# Side-chain swaps in a minibinder against a chagasin domain

The target was the proteinase inhibitor I42 chagasin domain-containing protein from Branchiibius: MTDASGAPTRLTIEGTAGEPVTLPFPKGPATGYVWEWTLPDGVNRLPDLPDPPAEMMPGAPDGSLPQLLVDDPGDYEVYGEFGRPWEDAPERRVVITLSIRPSADDTA

The starting design was an 84-residue minibinder: SYAVERNREAFRRAAELKGFPDPEEILREIIREELGGEELEFSEDDIATLYLIGYNAAVYSKDLESFKRRLRNIVRSYLEFLRN

Computed backbone of the complex, before any changes:
């Protein structure tokens, strides 16, 4: 049971500059519920993973996870709302602190 | 369920191609550790998501340590979300 008027869920997700960061929020089922993401400057959304090696059976909901890329280290806030786009209030809100560290391969 | 089996197979195959042994045991151990004794009921959709998390971690990781680190980071975030 979700209270859309309550405080958003706050999470921290760590990542590395130049490497994809995966958000654990799959596309919702075919009931019209979707995640909508608000990304700050410097945080870019990549395409979902390329085709898996094996063909998935048709008819399954798309289980893709959002992939983000950040080039510059720092802390970023990413906002997500889960709901139906034609409704004013979402079912869930998240605020993700995306904590990006410098690349391990870049020791300049 | 269909989504669970699809994602489980994708996870297992991705980990095998990378040479990561016992990927499902690694996932189970990480889940257990991050739960820390907490009881949390997983729906079939939750389980399918956990396998999809595993799949993503395996594809993006070039070695076993990176795989475990990435997997733990994402699992922790997902479990925190489920607790709310």
């Amino acid at each position: 049971m979700t209270d859309a008027s309550g405080a958003p869920t706050r999470l921290t997700i760590e990542g590395t500059a130049g490497e994809p960061v995966t958000l654990p929020f799959p596309k919702g089922p075919a009931t019209g519920y979707v995640w909508e993401w608000t990304l700050p400057d410097g945080v870019n959304r990549l395409p979902d993973l390329p085709d898996p090696p094996a063909e998935m059976m048709p008819g399954a909901p798309d289980g893709s996870l959002p992939q983000l890329l950040v080039d510059d280290p720092g802390d970023y806030e990413v906002y997500g709302e889960f709901g139906r786009p034609w409704e004013d209030a979402p079912e869930r809100r998240v605020v993700i602190t995306l904590s990006i560290r410098p690349s391990a391969d870049d020791t300049a | 369920s269909y989504a669970v089996e699809r994602n489980r197979e994708a996870f297992r195959r991705a980990a095998e191609l990378k040479g990561f042994p016992d990927p499902e045991e690694i996932l189970r151990e990480i889940i257990r550790e991050e739960l820390g004794g907490e009881e949390l009921e997983f729906s079939e959709d939750d389980i399918a998501t956990l396998y999809l998390i595993g799949y993503n971690a395996a594809v993006y990781s070039k070695d076993l340590e990176s795989f475990k680190r990435r997997l733990r980071n994402i699992v922790r975030s997902y479990l925190e979300f489920l607790r709310n």

Binder helix 4 lay along a largely nonpolar patch formed by target strand residues Leu11 and Ile13 and loop residues Thr22, Pro24 and Phe25. Helix 3 met target Leu49, Leu65 and Gln67, while helix 1 reached the target loop around Ala60. All structures and binding effects here were inferred by computation, not observed. Each step modified the best design so far, called the parent, and every swap refers to a binder residue.

## Helix 4 and the nonpolar patch

Step 1, Glu80→Pro/Asn84→Val, replaced residues touching target Leu11 and Thr9, respectively. The pair was predicted to diminish binding and was dropped. Neither new residue held a steady contact, and proline probably disturbed the end of the helix.

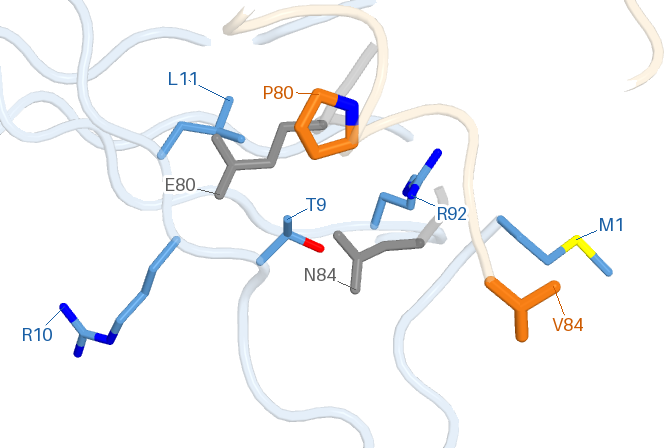
Glu80→Pro/Asn84→Val near target Thr9 and Leu11, with old side chains gray, new ones orange and target residues blue. Throughout, dashed lines are the polar contacts of just the one model drawn; some don't hold up in repeat predictions, and the text doesn't count them.

In step 2, Ile74→Leu/Ser77→Phe, the outgoing isoleucine touched target Thr22 and the serine target Ile13. This far better predicted binder became the parent. Leu74 stayed against Thr22, while Phe77 spread across target Leu11, Thr12, Ile13, Pro24, Phe25 and Ile96. Covering that greasy surface likely helped, although Leu74 may have contributed.

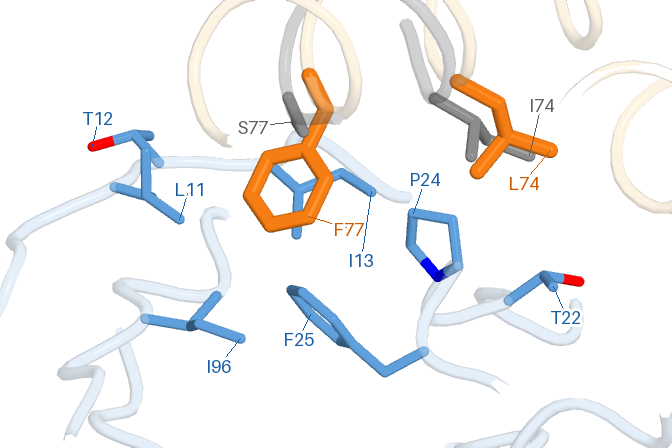
Ile74→Leu/Ser77→Phe among target Leu11, Ile13, Thr22 and Phe25.

Step 3 introduced Leu74→Pro/Phe81→Leu. Leu74 had rested on target Thr22, and Phe81 on target Leu11, Phe25, Trp35, Arg92 and Val94. Predicted binding diminished sharply, so the parent stayed. Pro74 only grazed the target, and Leu81 retained just Leu11 and Phe25. A mid-helix proline and the loss of a well-seated ring could both have hurt.

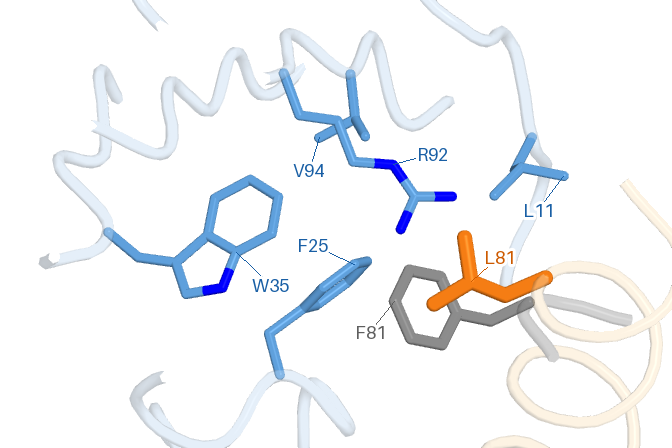
Phe81→Leu beside target Phe25, Trp35 and Val94.

Step 4, Ala10→Thr/Phe77→Leu, changed an alanine without steady contacts and the ring covering the nonpolar patch. Predicted binding was about the same, and the parent was retained. Leu77 reached only target Ile13 and Pro24, but Thr10 met target Gly59, Ala60 and Pro61. Added helix 1 contacts may have offset a loss, or the ring may have been dispensable.

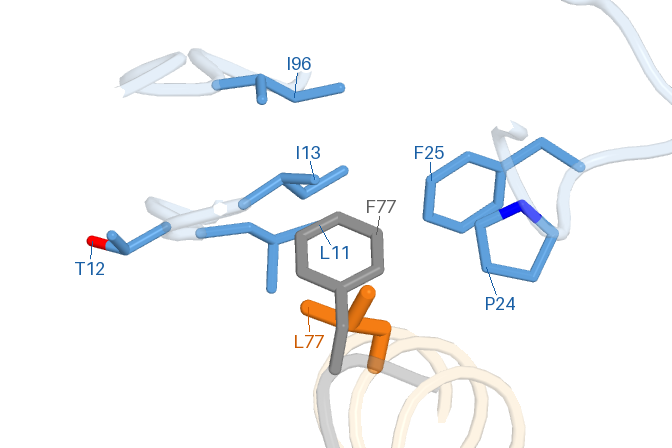
Phe77→Leu near target Ile13 and Pro24.

## Helices 3 and 4 around target Thr22 and Pro24

Step 5 was Asn7→Val/Asn56→His. Asn7 had no steady partner, whereas Asn56 touched target Thr22 and Leu49 and hydrogen-bonded to target Gln67. The variant was a far poorer predicted binder and was discarded. Val7 made no lasting contact, His56 bonded to Thr22 instead, and binder Val59 and Tyr60 lost contacts. The larger ring may have unsettled helix 3.

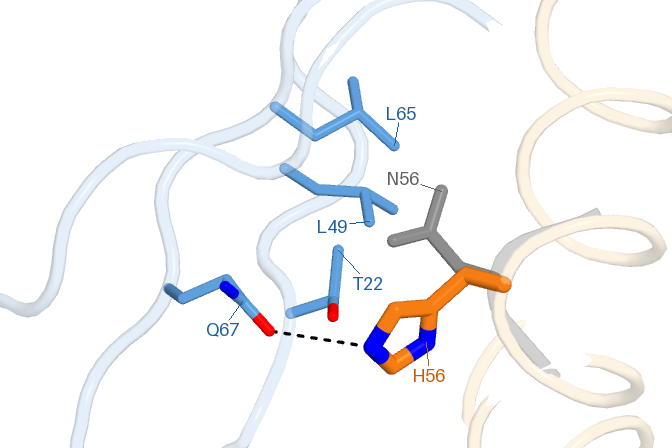
Asn56→His among target Thr22, Leu49 and Gln67.

In step 6, Glu5→Asp/Tyr78→Ile, the glutamate lacked steady contacts and the tyrosine leaned on target Pro24. The swaps were predicted to diminish binding greatly and were not kept. Ile78 still touched Pro24, while binder Asn84 lost its backbone hydrogen bond to target Arg92. Aromatic rings suit proline surfaces, and aspartate can weaken helices, but the contacts hardly explained so large a drop.

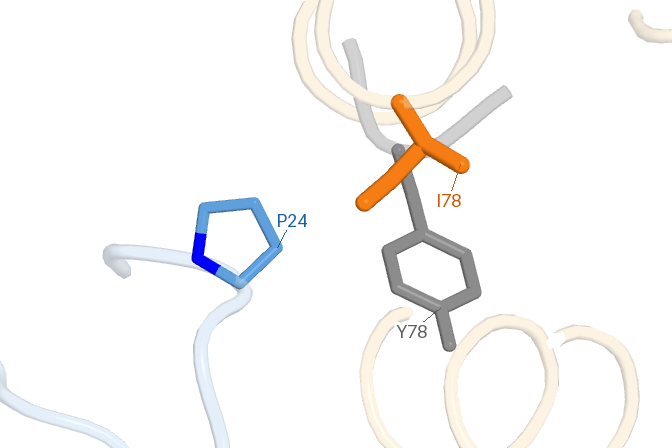
Tyr78→Ile beside target Pro24.

Step 7, Glu5→Gln/Asn56→Ile, altered the same free glutamate and the asparagine bonded to target Gln67. It gave a poorer predicted binder, leaving the parent in place. Ile56 touched target Thr22 and Leu65, but its side chain could not hydrogen-bond. Both replacements for Asn56 thus lost the Gln67 bond, suggesting that it mattered.

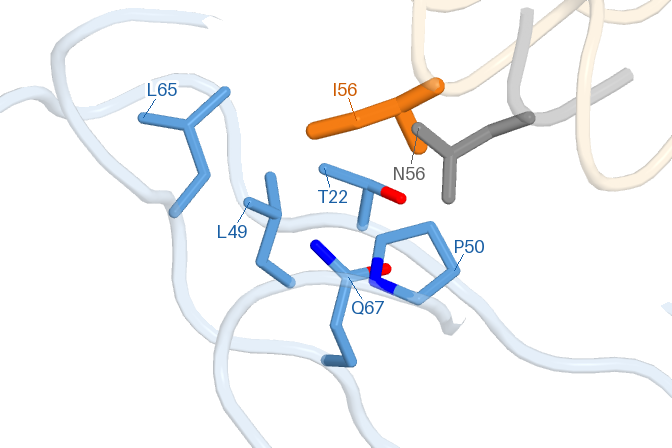
Asn56→Ile near target Thr22, Leu65 and Gln67.

Step 8 combined Glu5→Ala/Phe77→Ser, removing that glutamate and the ring spanning the nonpolar patch. Binding was predicted to diminish, and the parent stood. Ser77 hydrogen-bonded to the backbone of target Thr12 and touched target Ile13, apparently a poor trade for nonpolar contact.

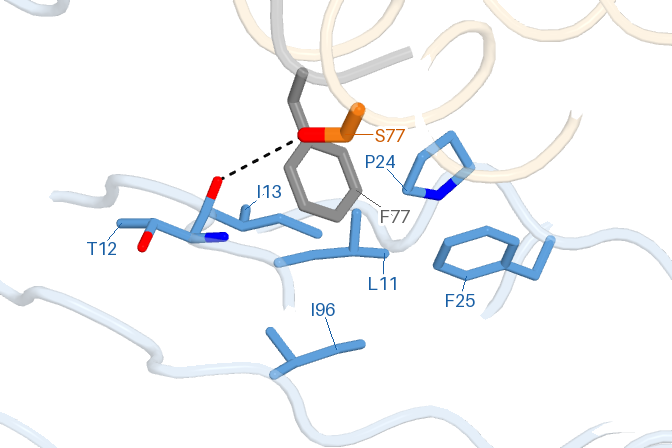
Phe77→Ser near target Thr12, Ile13 and Phe25.

Step 9, Leu74→Tyr/Phe77→Val, exchanged the leucine on target Thr22 and that same ring. The pair was predicted to boost binding and formed the new parent. Tyr74 lay against target Thr22 and Pro24 and hydrogen-bonded to the Thr22 backbone. Val77 still covered target Leu11, Ile13, Pro24 and Phe25, and binder Arg76 gained a bond to the backbone of target Thr12. The design probably benefited from adding hydrogen bonds while keeping the patch covered.

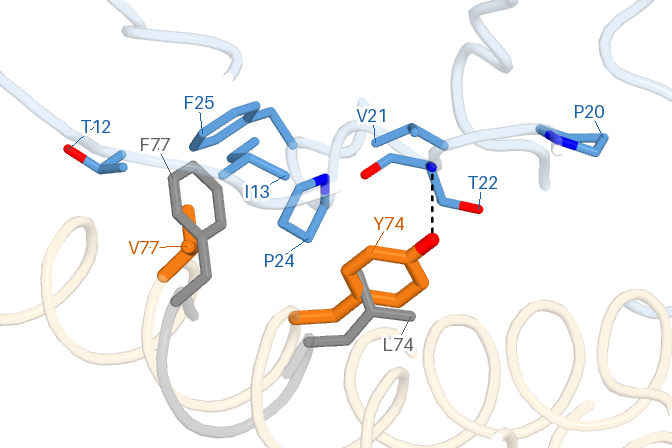
Leu74→Tyr/Phe77→Val among target Ile13, Thr22 and Pro24.

## Helices 1 and 3 at the target's Pro61 loop

Step 10, Ala3→Val/Ile53→Val, involved residues touching target Asp62 and Pro24, respectively. This poorer predicted binder was set aside. Val53 kept Pro24, but Val3 had no steady partner, and binder Arg6 and Asn7 lost loop contacts. A branched side chain at position 3 may have loosened helix 1's fit.

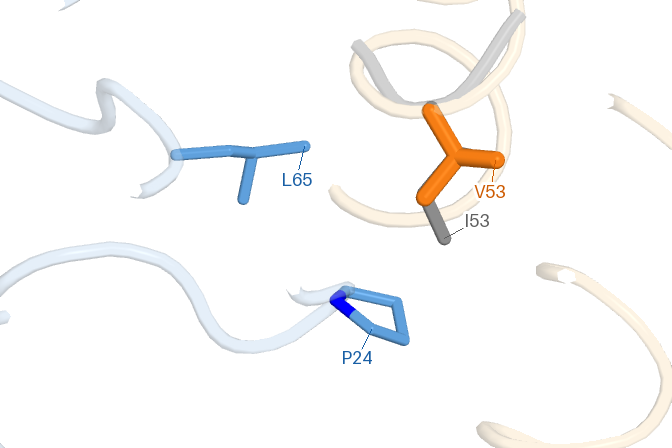
Ile53→Val near target Pro24 and Leu65.

Step 11 made Arg6→Glu/Leu52→Arg. Arg6 had bonded to the backbone of target Ala60 and touched target Pro61 and Asp62; Leu52 had nestled against target Pro61, Gly63, Ser64 and Leu65. Predicted binding diminished, and neither swap was kept. The binder shifted, with Glu6 meeting target Met56 and Arg52 forming a salt bridge to target Asp51 and bonds to nearby backbone. These apparently could not replace the original hold on the loop, whose Asp62 may have repelled Glu6.

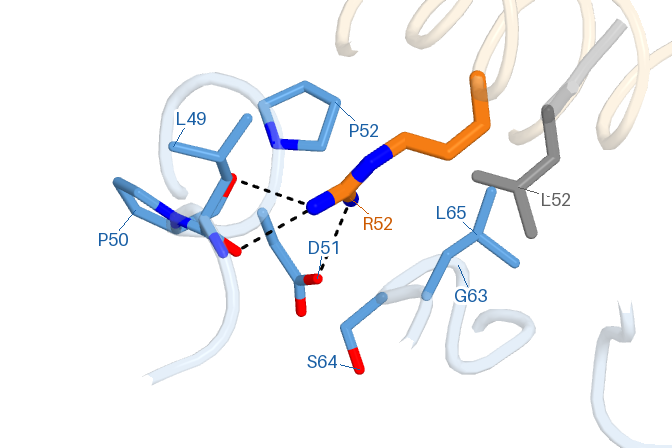
Leu52→Arg near target Leu49, Asp51 and Leu65.

## Helix 4 and the neighbouring face of helix 3

In step 12, Tyr74→Ile/Asn84→Gln, the tyrosine had bonded to target Thr22 and the asparagine had touched target Thr9. The result was a poorer predicted binder than the parent, which remained. Gln84 kept Thr9, and Ile74 touched target Thr22 and Pro24 without the hydrogen bond. That loss, along with lost helix 1 contacts, plausibly explained the decline.

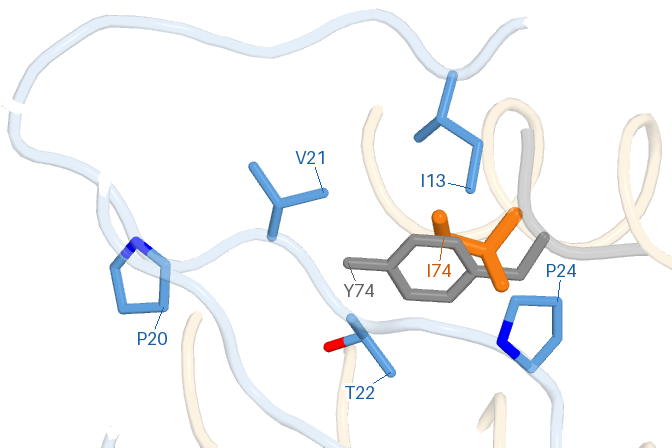
Tyr74→Ile beside target Thr22 and Pro24.

Step 13, Arg70→Tyr/Tyr74→Trp, replaced an arginine that salt-bridged target Glu19 and bonded to the backbone of target Pro20, plus the tyrosine on target Thr22. The swaps were predicted to diminish binding and were dropped. Tyr70 hydrogen-bonded to Glu19, and Trp74 touched target Val21 and Thr22. Both backbone bonds were gone, and extra aromatic bulk seemingly did not compensate.

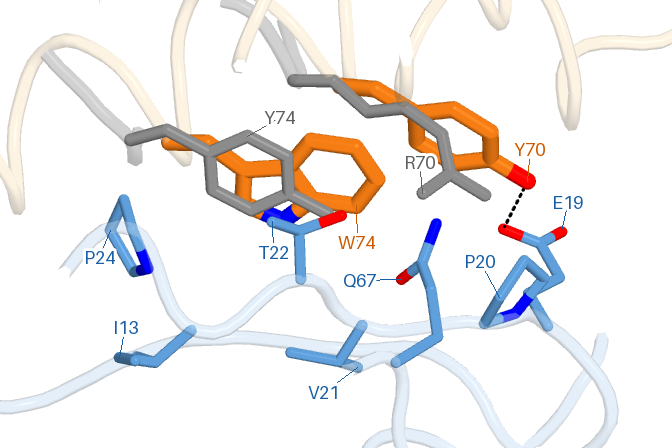
Arg70→Tyr/Tyr74→Trp near target Glu19, Pro20 and Thr22.

Step 14, Leu52→Phe/Tyr74→Thr, changed the leucine against the target's Pro61 loop and the tyrosine bonded to target Thr22. A far poorer predicted binder resulted, and the parent held. The binder moved, Phe52 kept only target Pro61 and Leu65, and Thr74 lacked the backbone bond. A rigid ring may have fitted the loop badly, though either swap could have contributed.

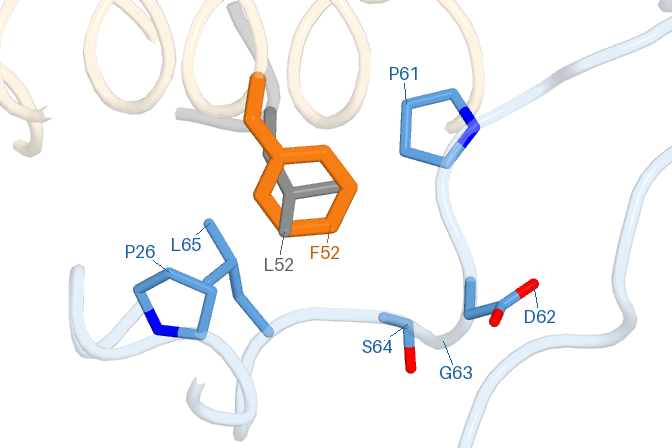
Leu52→Phe near target Pro61, Gly63 and Leu65.

Step 15 was Leu17→Glu/Val77→Ala. Leu17 had no steady contact, while Val77 covered the nonpolar patch. Predicted binding was essentially unchanged, so the parent was kept. Glu17 stayed free and Ala77 touched only target Ile13, but binder Tyr74 extended to target Ile13 and Val21, perhaps making bulk at position 77 less important.

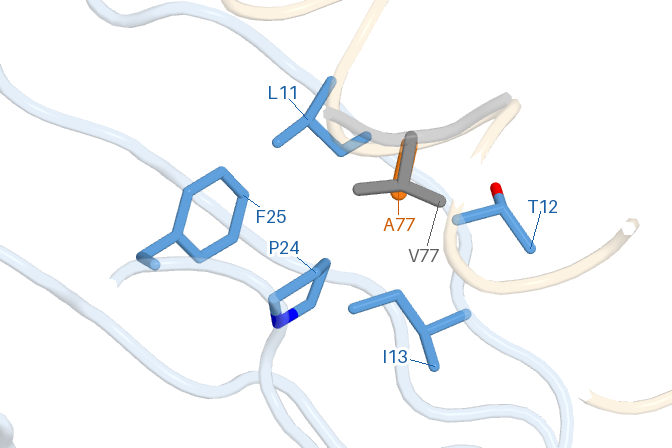
Val77→Ala among target Leu11, Ile13 and Phe25.

Step 16, Leu52→Val/Arg70→Met, replaced the loop-facing leucine and the arginine holding target Glu19 and Pro20. Binding was predicted to diminish, and the variant was discarded. Val52 missed target Gly63 and Ser64, and Met70 merely touched Glu19, although binder Arg69 took over the salt bridge. Shorter reach and the lost Pro20 bond were likely costs.

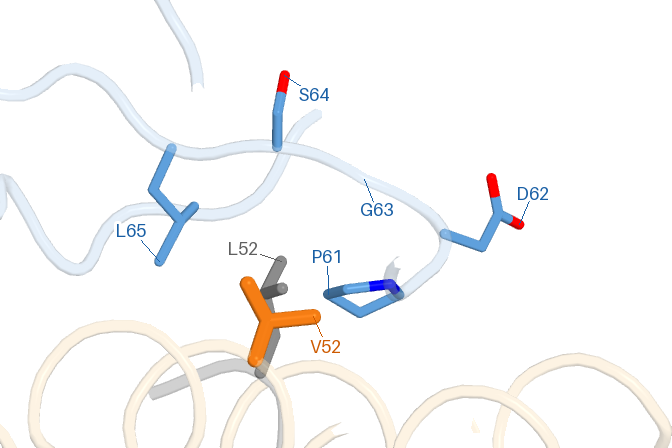
Leu52→Val near target Pro61, Ser64 and Leu65.

## The whole interface

The best design came from step 9 and was a far better predicted binder than the start, differing by Ile74→Tyr/Ser77→Val. Its interface was modelled with confidence.

Its sequence was: SYAVERNREAFRRAAELKGFPDPEEILREIIREELGGEELEFSEDDIATLYLIGYNAAVYSKDLESFKRRLRNYVRVYLEFLRN

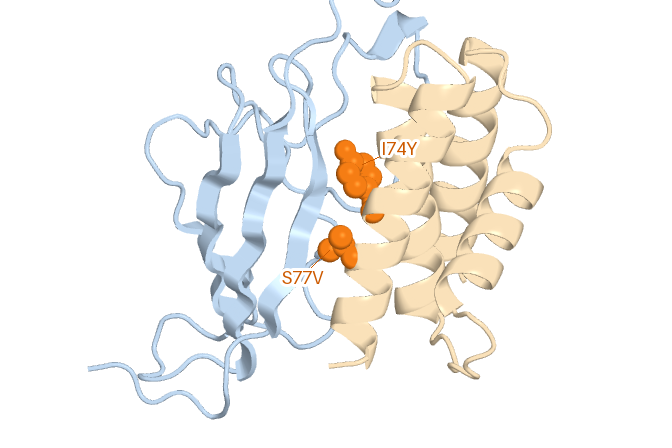
The final complex, with the target pale blue, the binder pale orange, and binder Tyr74 and Val77 as orange spheres.

Because swaps came in pairs, each position's role remained an inference. On binder helix 4, the predictions favored tyrosine at 74, combining ring contact with a bond to the target backbone, and a nonpolar residue at 77, where size was flexible. They also favored keeping aromatic residues at 78 and 81, and arginine at 70 facing target Glu19 and Pro20.

Elsewhere, they favored binder Asn56 for bonding to target Gln67, and binder Leu52, Arg6 and a small residue at 3 against the target's Pro61 loop. They disfavored proline in helix 4, serine at 77, reshaping position 52, and trading the hydrogen bonds at 56, 70 or 74 for nonpolar contact alone.